The target is an intradiol ring-cleavage dioxygenase domain-containing protein from Agaricomycetes.

Target sequence: MAGFVSAYPTEKAEGLVTRDCSAEIERFNLARREKRGHLKRSLYSNMQNLTCVLSPEVPKQNYVAGAPLQSDVIDGQEGVLLVLDVGILDVTTCQPMPNALVEIWSTNAFGDYGSFLRGATVSESNGIAEFQTIFPGFTSTSANHINIAVHSGSSMTSSTSHNGQLFFTDKWTYIVGMYPPYDQNTHTWIFNDNDSNYAAASQAGFDPIVDLLSIQDDWPQGIVGYITVGINPNNKVN

Starting binder sequence: MAGNMTPEQMVRFMKSILGDDDFDVDSDNLDDILNNEEVMLKILKKLKKSGDEEKIRIFYSILIDNDVSFDILRALAKYARQ

Predicted structure:
Amino acid sequence: MAGFVSAYPTEKAEGLVTRDCSAEIERFNLARREKRGHLKRSLYSNMQNLTCVLSPEVPKQNYVAGAPLQSDVIDGQEGVLLVLDVGILDVTTCQPMPNALVEIWSTNAFGDYGSFLRGATVSESNGIAEFQTIFPGFTSTSANHINIAVHSGSSMTSSTSHNGQLFFTDKWTYIVGMYPPYDQNTHTWIFNDNDSNYAAASQAGFDPIVDLLSIQDDWPQGIVGYITVGINPNNKVN
Amino acid sequence: MAGNMTPEQMVRFMKSILGDDDFDVDSDNLDDILNNEEVMLKILKKLKKSGDEEKIRIFYSILIDNDVSFDILRALAKYARQ
Repeated sequence: MAGFVSAYPTEKAEGLVTRDCSAEIERFNLARREKRGHLKRSLYSNMQNLTCVLSPEVPKQNYVAGAPLQSDVIDGQEGVLLVLDVGILDVTTCQPMPNALVEIWSTNAFGDYGSFLRGATVSESNGIAEFQTIFPGFTSTSANHINIAVHSGSSMTSSTSHNGQLFFTDKWTYIVGMYPPYDQNTHTWIFNDNDSNYAAASQAGFDPIVDLLSIQDDWPQGIVGYITVGINPNNKVN
Repeated sequence: MAGNMTPEQMVRFMKSILGDDDFDVDSDNLDDILNNEEVMLKILKKLKKSGDEEKIRIFYSILIDNDVSFDILRALAKYARQ
């Protein structure tokens, strides 16, 4: 009755029963933070991002094929450094998933897409794909987010298993929005609750908010973002 | 710098920006100050006028580290982005 909605996508798997991965996700989330010494510095009172699986799937919006195989996607853009720790978890095994190609793309500080801030890297043996990017600039058309695509294999030609969006709290977006160069961004903010993709994920019981901690307690120098994305590697999306 | 300030240090910082111009800020309670839109806007206006970028960073870090209502954040952001 006090049901937490599992981070599972709705599954029509045949044969064996799909597992609830909550314990494995919690362990995975804690291990990544312990490695960086962040257990005492969490910005949230309880762990929120057991998975980031947007449901339903979103189209690849503003996607450009052929993004560089690079984990540092900053490409000379000014902004608040965001070290984004993306944990990939296979929901059919409840284990971290190595060798999954992860693509991200996002706006610059002014809310513009371009050839910058796009890249792909393969999840390592521990299931982590780490990127260096900037906190994205807000837009007037959607709540502030980073776009993600996760492939079932390590090649750009491997099928995509999940297309999603990684969101930030409205508080972070407002405060970063007052800091240069974001203070020159002319867009009007869209709250998360007014974004249909955020609402769909939230209604399905997922929490697509990246967990942020400041580097050295000085957030303009940089922040670390954590999120776990559960995927079904047999799922095929465009 | 700002990331390690106690609430008392934050109050002293904000009162030092206001100076003698605002005797209505008698509280030593951080939340009372942070929830006062007029005071918070006045602090930001004085900081922007002074051009002291280090103090502006400290003020924004105080916002990150504390609960500030969205009405106040909206007002501050509207001013900061003009």

All structures and binding outcomes are computational predictions, and none has been measured.

I64→G, in helix 4 of the binder, makes predicted binding about the same. Isoleucine packs against target W172, I175 and W219, and its backbone hydrogen-bonds to K171; glycine only grazes these residues. New contacts elsewhere, including a salt bridge from binder K48 to target D183, may offset the loss. The starting design remains the parent sequence.

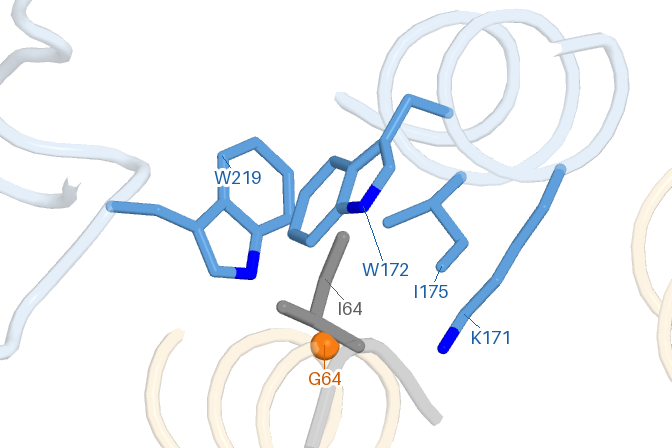
I64→G beside target K171, W172, I175 and W219, with the old side chain in gray, the new in orange and target residues in blue. Each close-up shows one of several predicted models, with close polar atoms joined by dashes; the text goes by what most predictions agree on, which may be fewer bonds.

With R81→I, in helix 5, the binder is predicted to bind far worse. Arginine lies against target F138, D183 and W189 and hydrogen-bonds to the backbone of N185 and H187. Isoleucine cannot supply those side-chain bonds, but the mutant has no reliable modelled placement, so the cause remains uncertain.

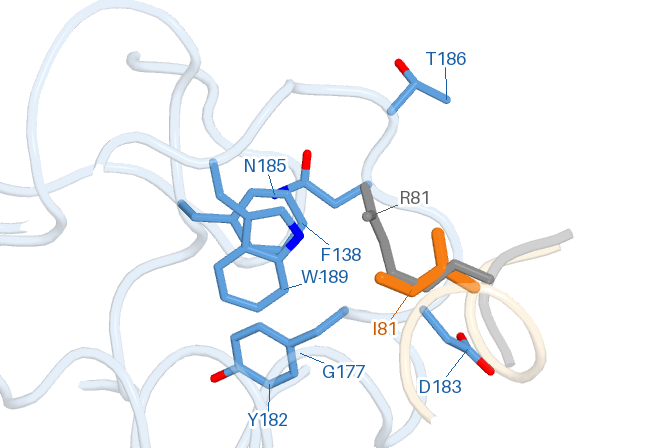
R81→I with target F138, G177, Y182, D183, N185, T186 and W189.

Y60→H, in helix 4, is computed to be unfavorable for binding. Tyrosine rests on target M178 and Y179. Histidine keeps both and also touches I175 and W219, so the contacts alone do not explain the decline. Its smaller, more polar ring may suit this hydrophobic surface less well.

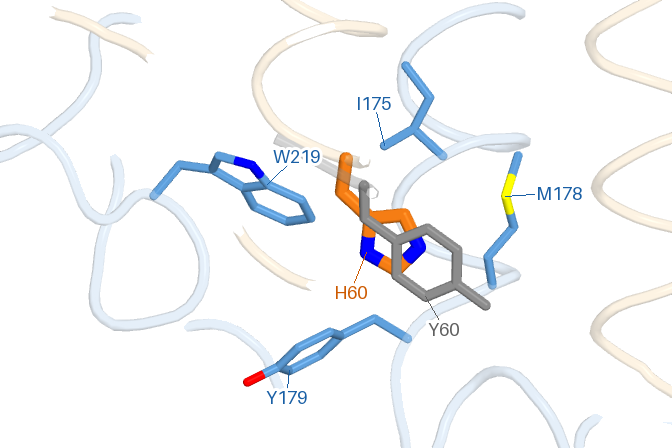
Y60→H with target I175, M178, Y179 and W219.

I64→E makes predicted binding much weaker, and the mutant cannot be placed on the target with confidence. The substitution would put a carboxylate where isoleucine meets target W172, I175 and W219. Since glycine is tolerated, the likely problem is burying a charge rather than losing the isoleucine.

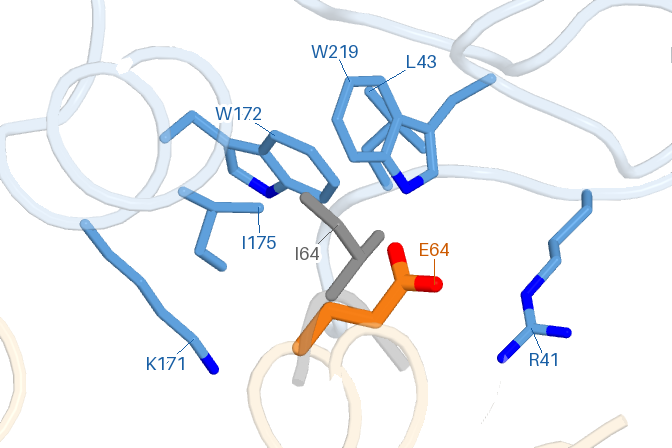
I64→E with target R41, L43, K171, W172, I175 and W219.

Y60→K is expected to make the binder bind far worse, and no dependable complex emerges. A flexible, charged chain replaces the ring that covers target M178 and Y179. Together with the histidine mutant, this suggests a preference for a large, mostly nonpolar aromatic side chain. The parent sequence is still the starting design.

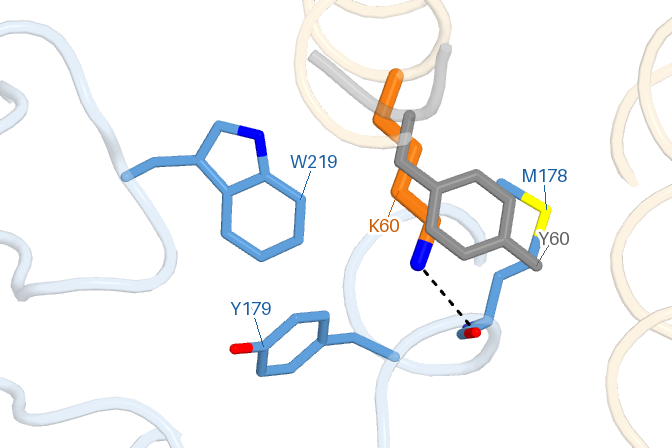
Y60→K with target M178, Y179 and W219.

S61→V, in helix 4, is favorable for predicted binding. Serine hydrogen-bonds to target W219, whereas valine only brushes D217, D218, W219 and P220. Hydrogen bonds form from binder G3, R57 and Y60 to target D217, Y179 and W219, respectively, while those from binder I64 and N66 to target K171 disappear. The gain may therefore reflect a reseating of the binder. This mutant becomes the parent sequence.

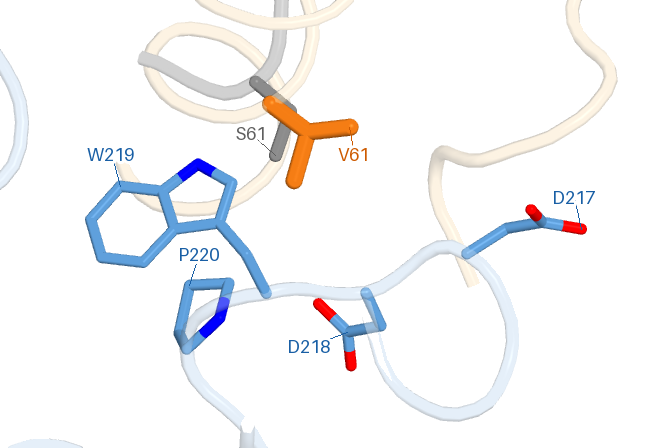
S61→V with target D217, D218, W219 and P220.

N4→K, in the binder's N-terminal loop, makes computed binding stronger. Asparagine hydrogen-bonds to target D217; lysine packs against it and makes a backbone hydrogen bond, while binder G3 loses its own bond to that residue. A positive charge plausibly suits this acidic loop, although no salt bridge to lysine appears. The substitution is carried forward alongside S61→V.

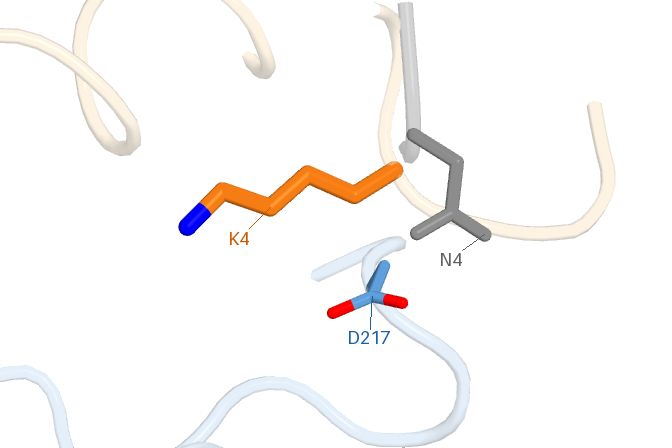
N4→K with target D217.

A80→L, in helix 5, leaves the binder predicted to bind about as well as the parent sequence. Both side chains contact only target M178. The larger one apparently fits without finding another partner, and alanine is retained.

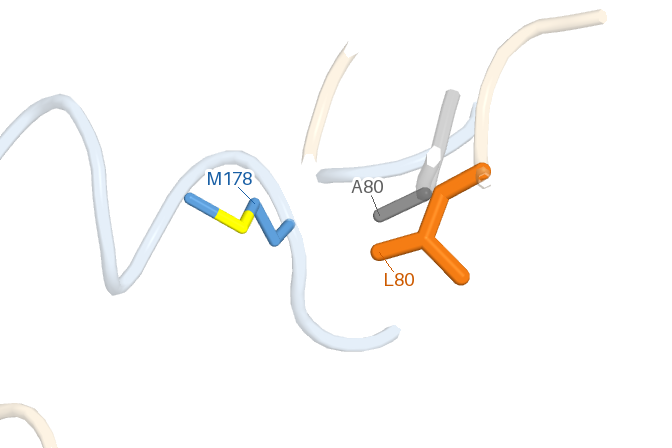
A80→L with target M178.

A77→I, also in helix 5, is modelled as unfavorable for binding. Alanine sits against target Y174, M178 and W189, and isoleucine adds G177 to these. The branched side chain may crowd a spot where the binder and target helices approach closely, so alanine stays.

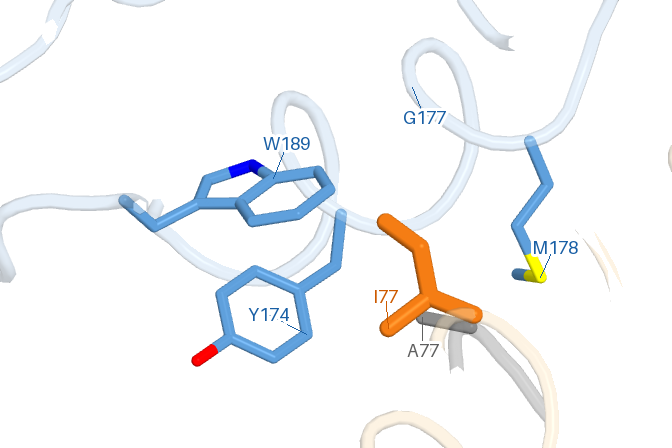
A77→I with target Y174, G177, M178 and W189.

L73→V, one turn earlier in helix 5, makes predicted binding stronger. In the parent sequence, leucine packs only on target I175. Valine reaches K171, Y174 and I175, and binder R74 gains contact with target Y174 and F191. The shorter side chain probably lets the helix settle closer. This mutant is the new parent sequence.

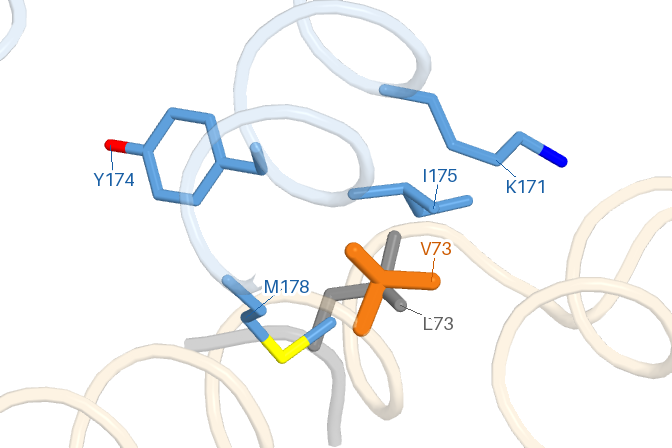
L73→V with target K171, Y174, I175 and M178.

With R81→V, the binder is expected to bind no differently. Arginine now packs on target F138 and W189 and hydrogen-bonds to the backbone of Y182, N185 and H187; valine simply rests on D183 and W189. Those bonds thus seem dispensable here, and arginine is kept without a clear advantage. The contacts do not explain the contrast with isoleucine, which was tested in a different parent sequence.

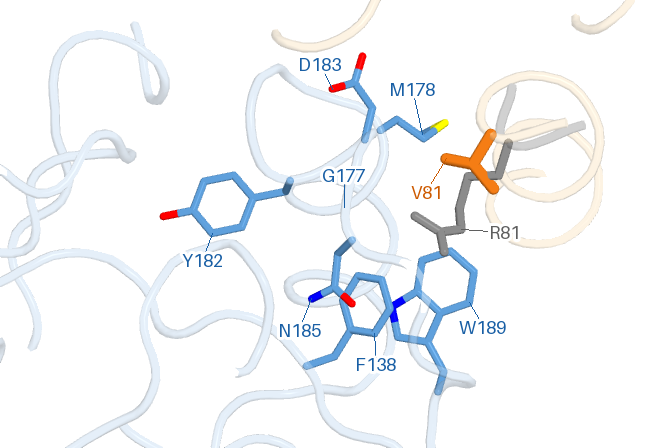
R81→V with target F138, G177, M178, Y182, D183, N185 and W189.

R81→F is unfavorable for computed binding. Phenylalanine lies against target G177, M178, D183 and W189, giving up the F138 contact and arginine's hydrogen bonds. Valine lacks these too, so a poor fit of the bulky, nonpolar ring is the more plausible cause.

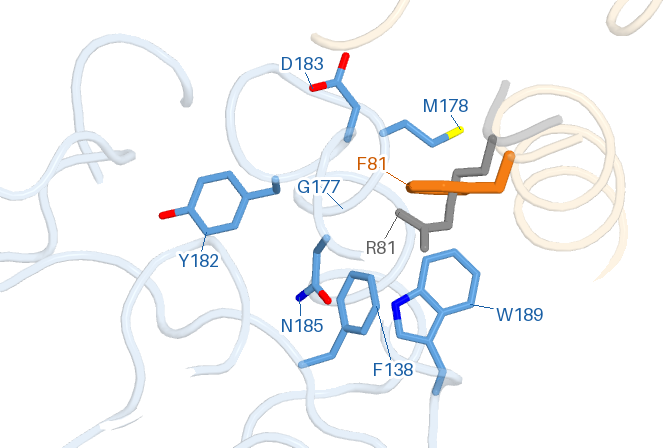
R81→F with target F138, G177, M178, Y182, D183, N185 and W189.

V61→M makes modelled binding much weaker. In the current parent sequence, valine packs on target P220, while methionine lies on W219 instead. Binder K4 and R57 lose their packing on target D217 and Y179, respectively, and binder Y60 loses its backbone hydrogen bond to target W219. The longer side chain appears to disturb this whole region, and valine is retained.

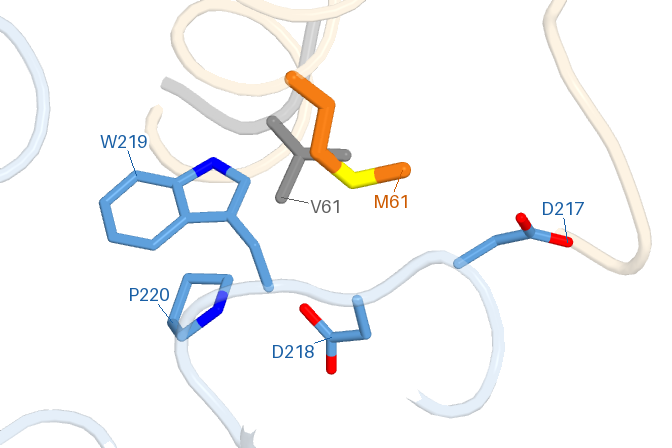
V61→M with target D217, D218, W219 and P220.

F70→L, in helix 5, is predicted to leave the binder binding about equally well and is not adopted. Leucine preserves phenylalanine's contacts with target D170, K171 and Y174 but not F191. Target K171 exchanges a salt bridge with binder D67 and a backbone hydrogen bond with V68 for backbone bonds with L63 and N66. An aromatic ring seems optional here.

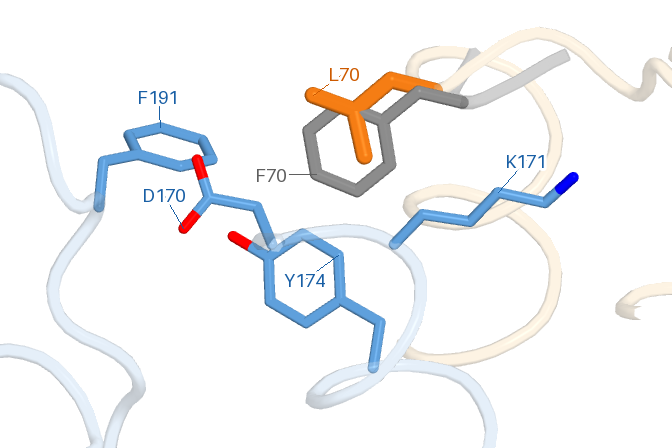
F70→L with target D170, K171, Y174 and F191.

R57→L, in helix 4, is predicted to be strongly unfavorable for binding. Leucine still packs on target Y179 and P220 but cannot form arginine's salt bridge with D218, which suggests that the charge pair matters. More distant changes may contribute: binder D67 and V68 release target K171, which binder N66 picks up, and binder L76 leaves target M178.

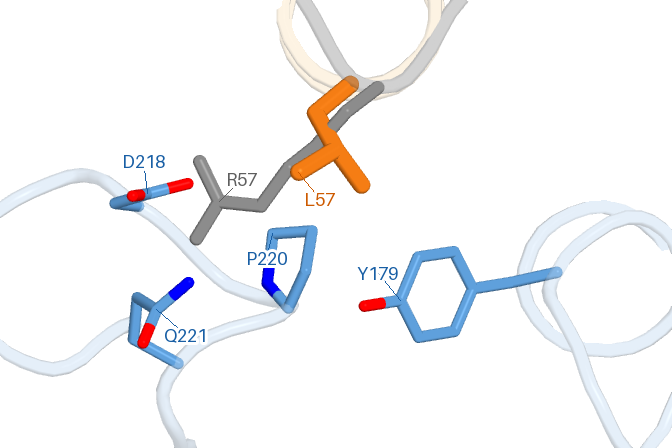
R57→L with target Y179, D218, P220 and Q221.

R81→H makes no appreciable difference to predicted binding, and the parent sequence stands. Histidine retains target F138 and W189, adds D183, and hydrogen-bonds to the backbone of G177 in place of Y182, N185 and H187. A smaller, polar ring may fit this site more readily than phenylalanine does.

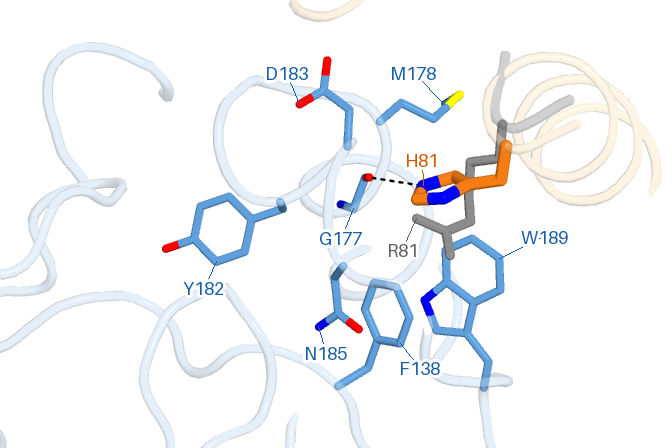
R81→H with target F138, G177, M178, Y182, D183, N185 and W189.

The best design is N4→K + S61→V + L73→V. It has a confidently modelled interface and is predicted to bind far better than the starting design.

Final binder sequence: MAGKMTPEQMVRFMKSILGDDDFDVDSDNLDDILNNEEVMLKILKKLKKSGDEEKIRIFYVILIDNDVSFDIVRALAKYARQ

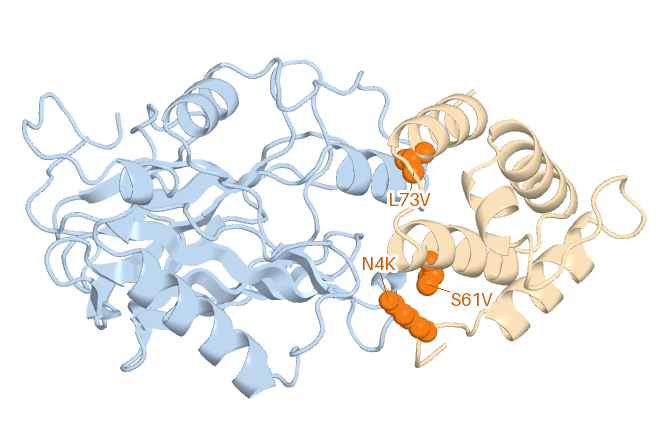
The final complex, with the target in pale blue, the binder in pale orange and the side chains that differ from the start as orange spheres.

The predictions favor a binder whose helices 4 and 5 cover the largely hydrophobic surface of target Y174, I175, M178, Y179, W189 and W219, with positive charge near the acidic D217 and D218. On the binder, this means arginine at 57 for the salt bridge, lysine at 4, and tyrosine at 60 rather than histidine or lysine. Compact side chains are preferred at the close approaches: valine at 61 and 73, and alanine at 77. Methionine at 61, isoleucine at 77 and leucine at 57 are disfavored.

Other binder positions are more permissive in the models. Position 64 tolerates glycine but not glutamate, and 70 and 80 both accept leucine. Position 81 takes arginine, histidine or valine, whereas phenylalanine and, in the starting design, isoleucine do worse. Overall, the predictions favor a close fit over extra bulk, with charge kept off the hydrophobic patch under binder positions 60 and 64.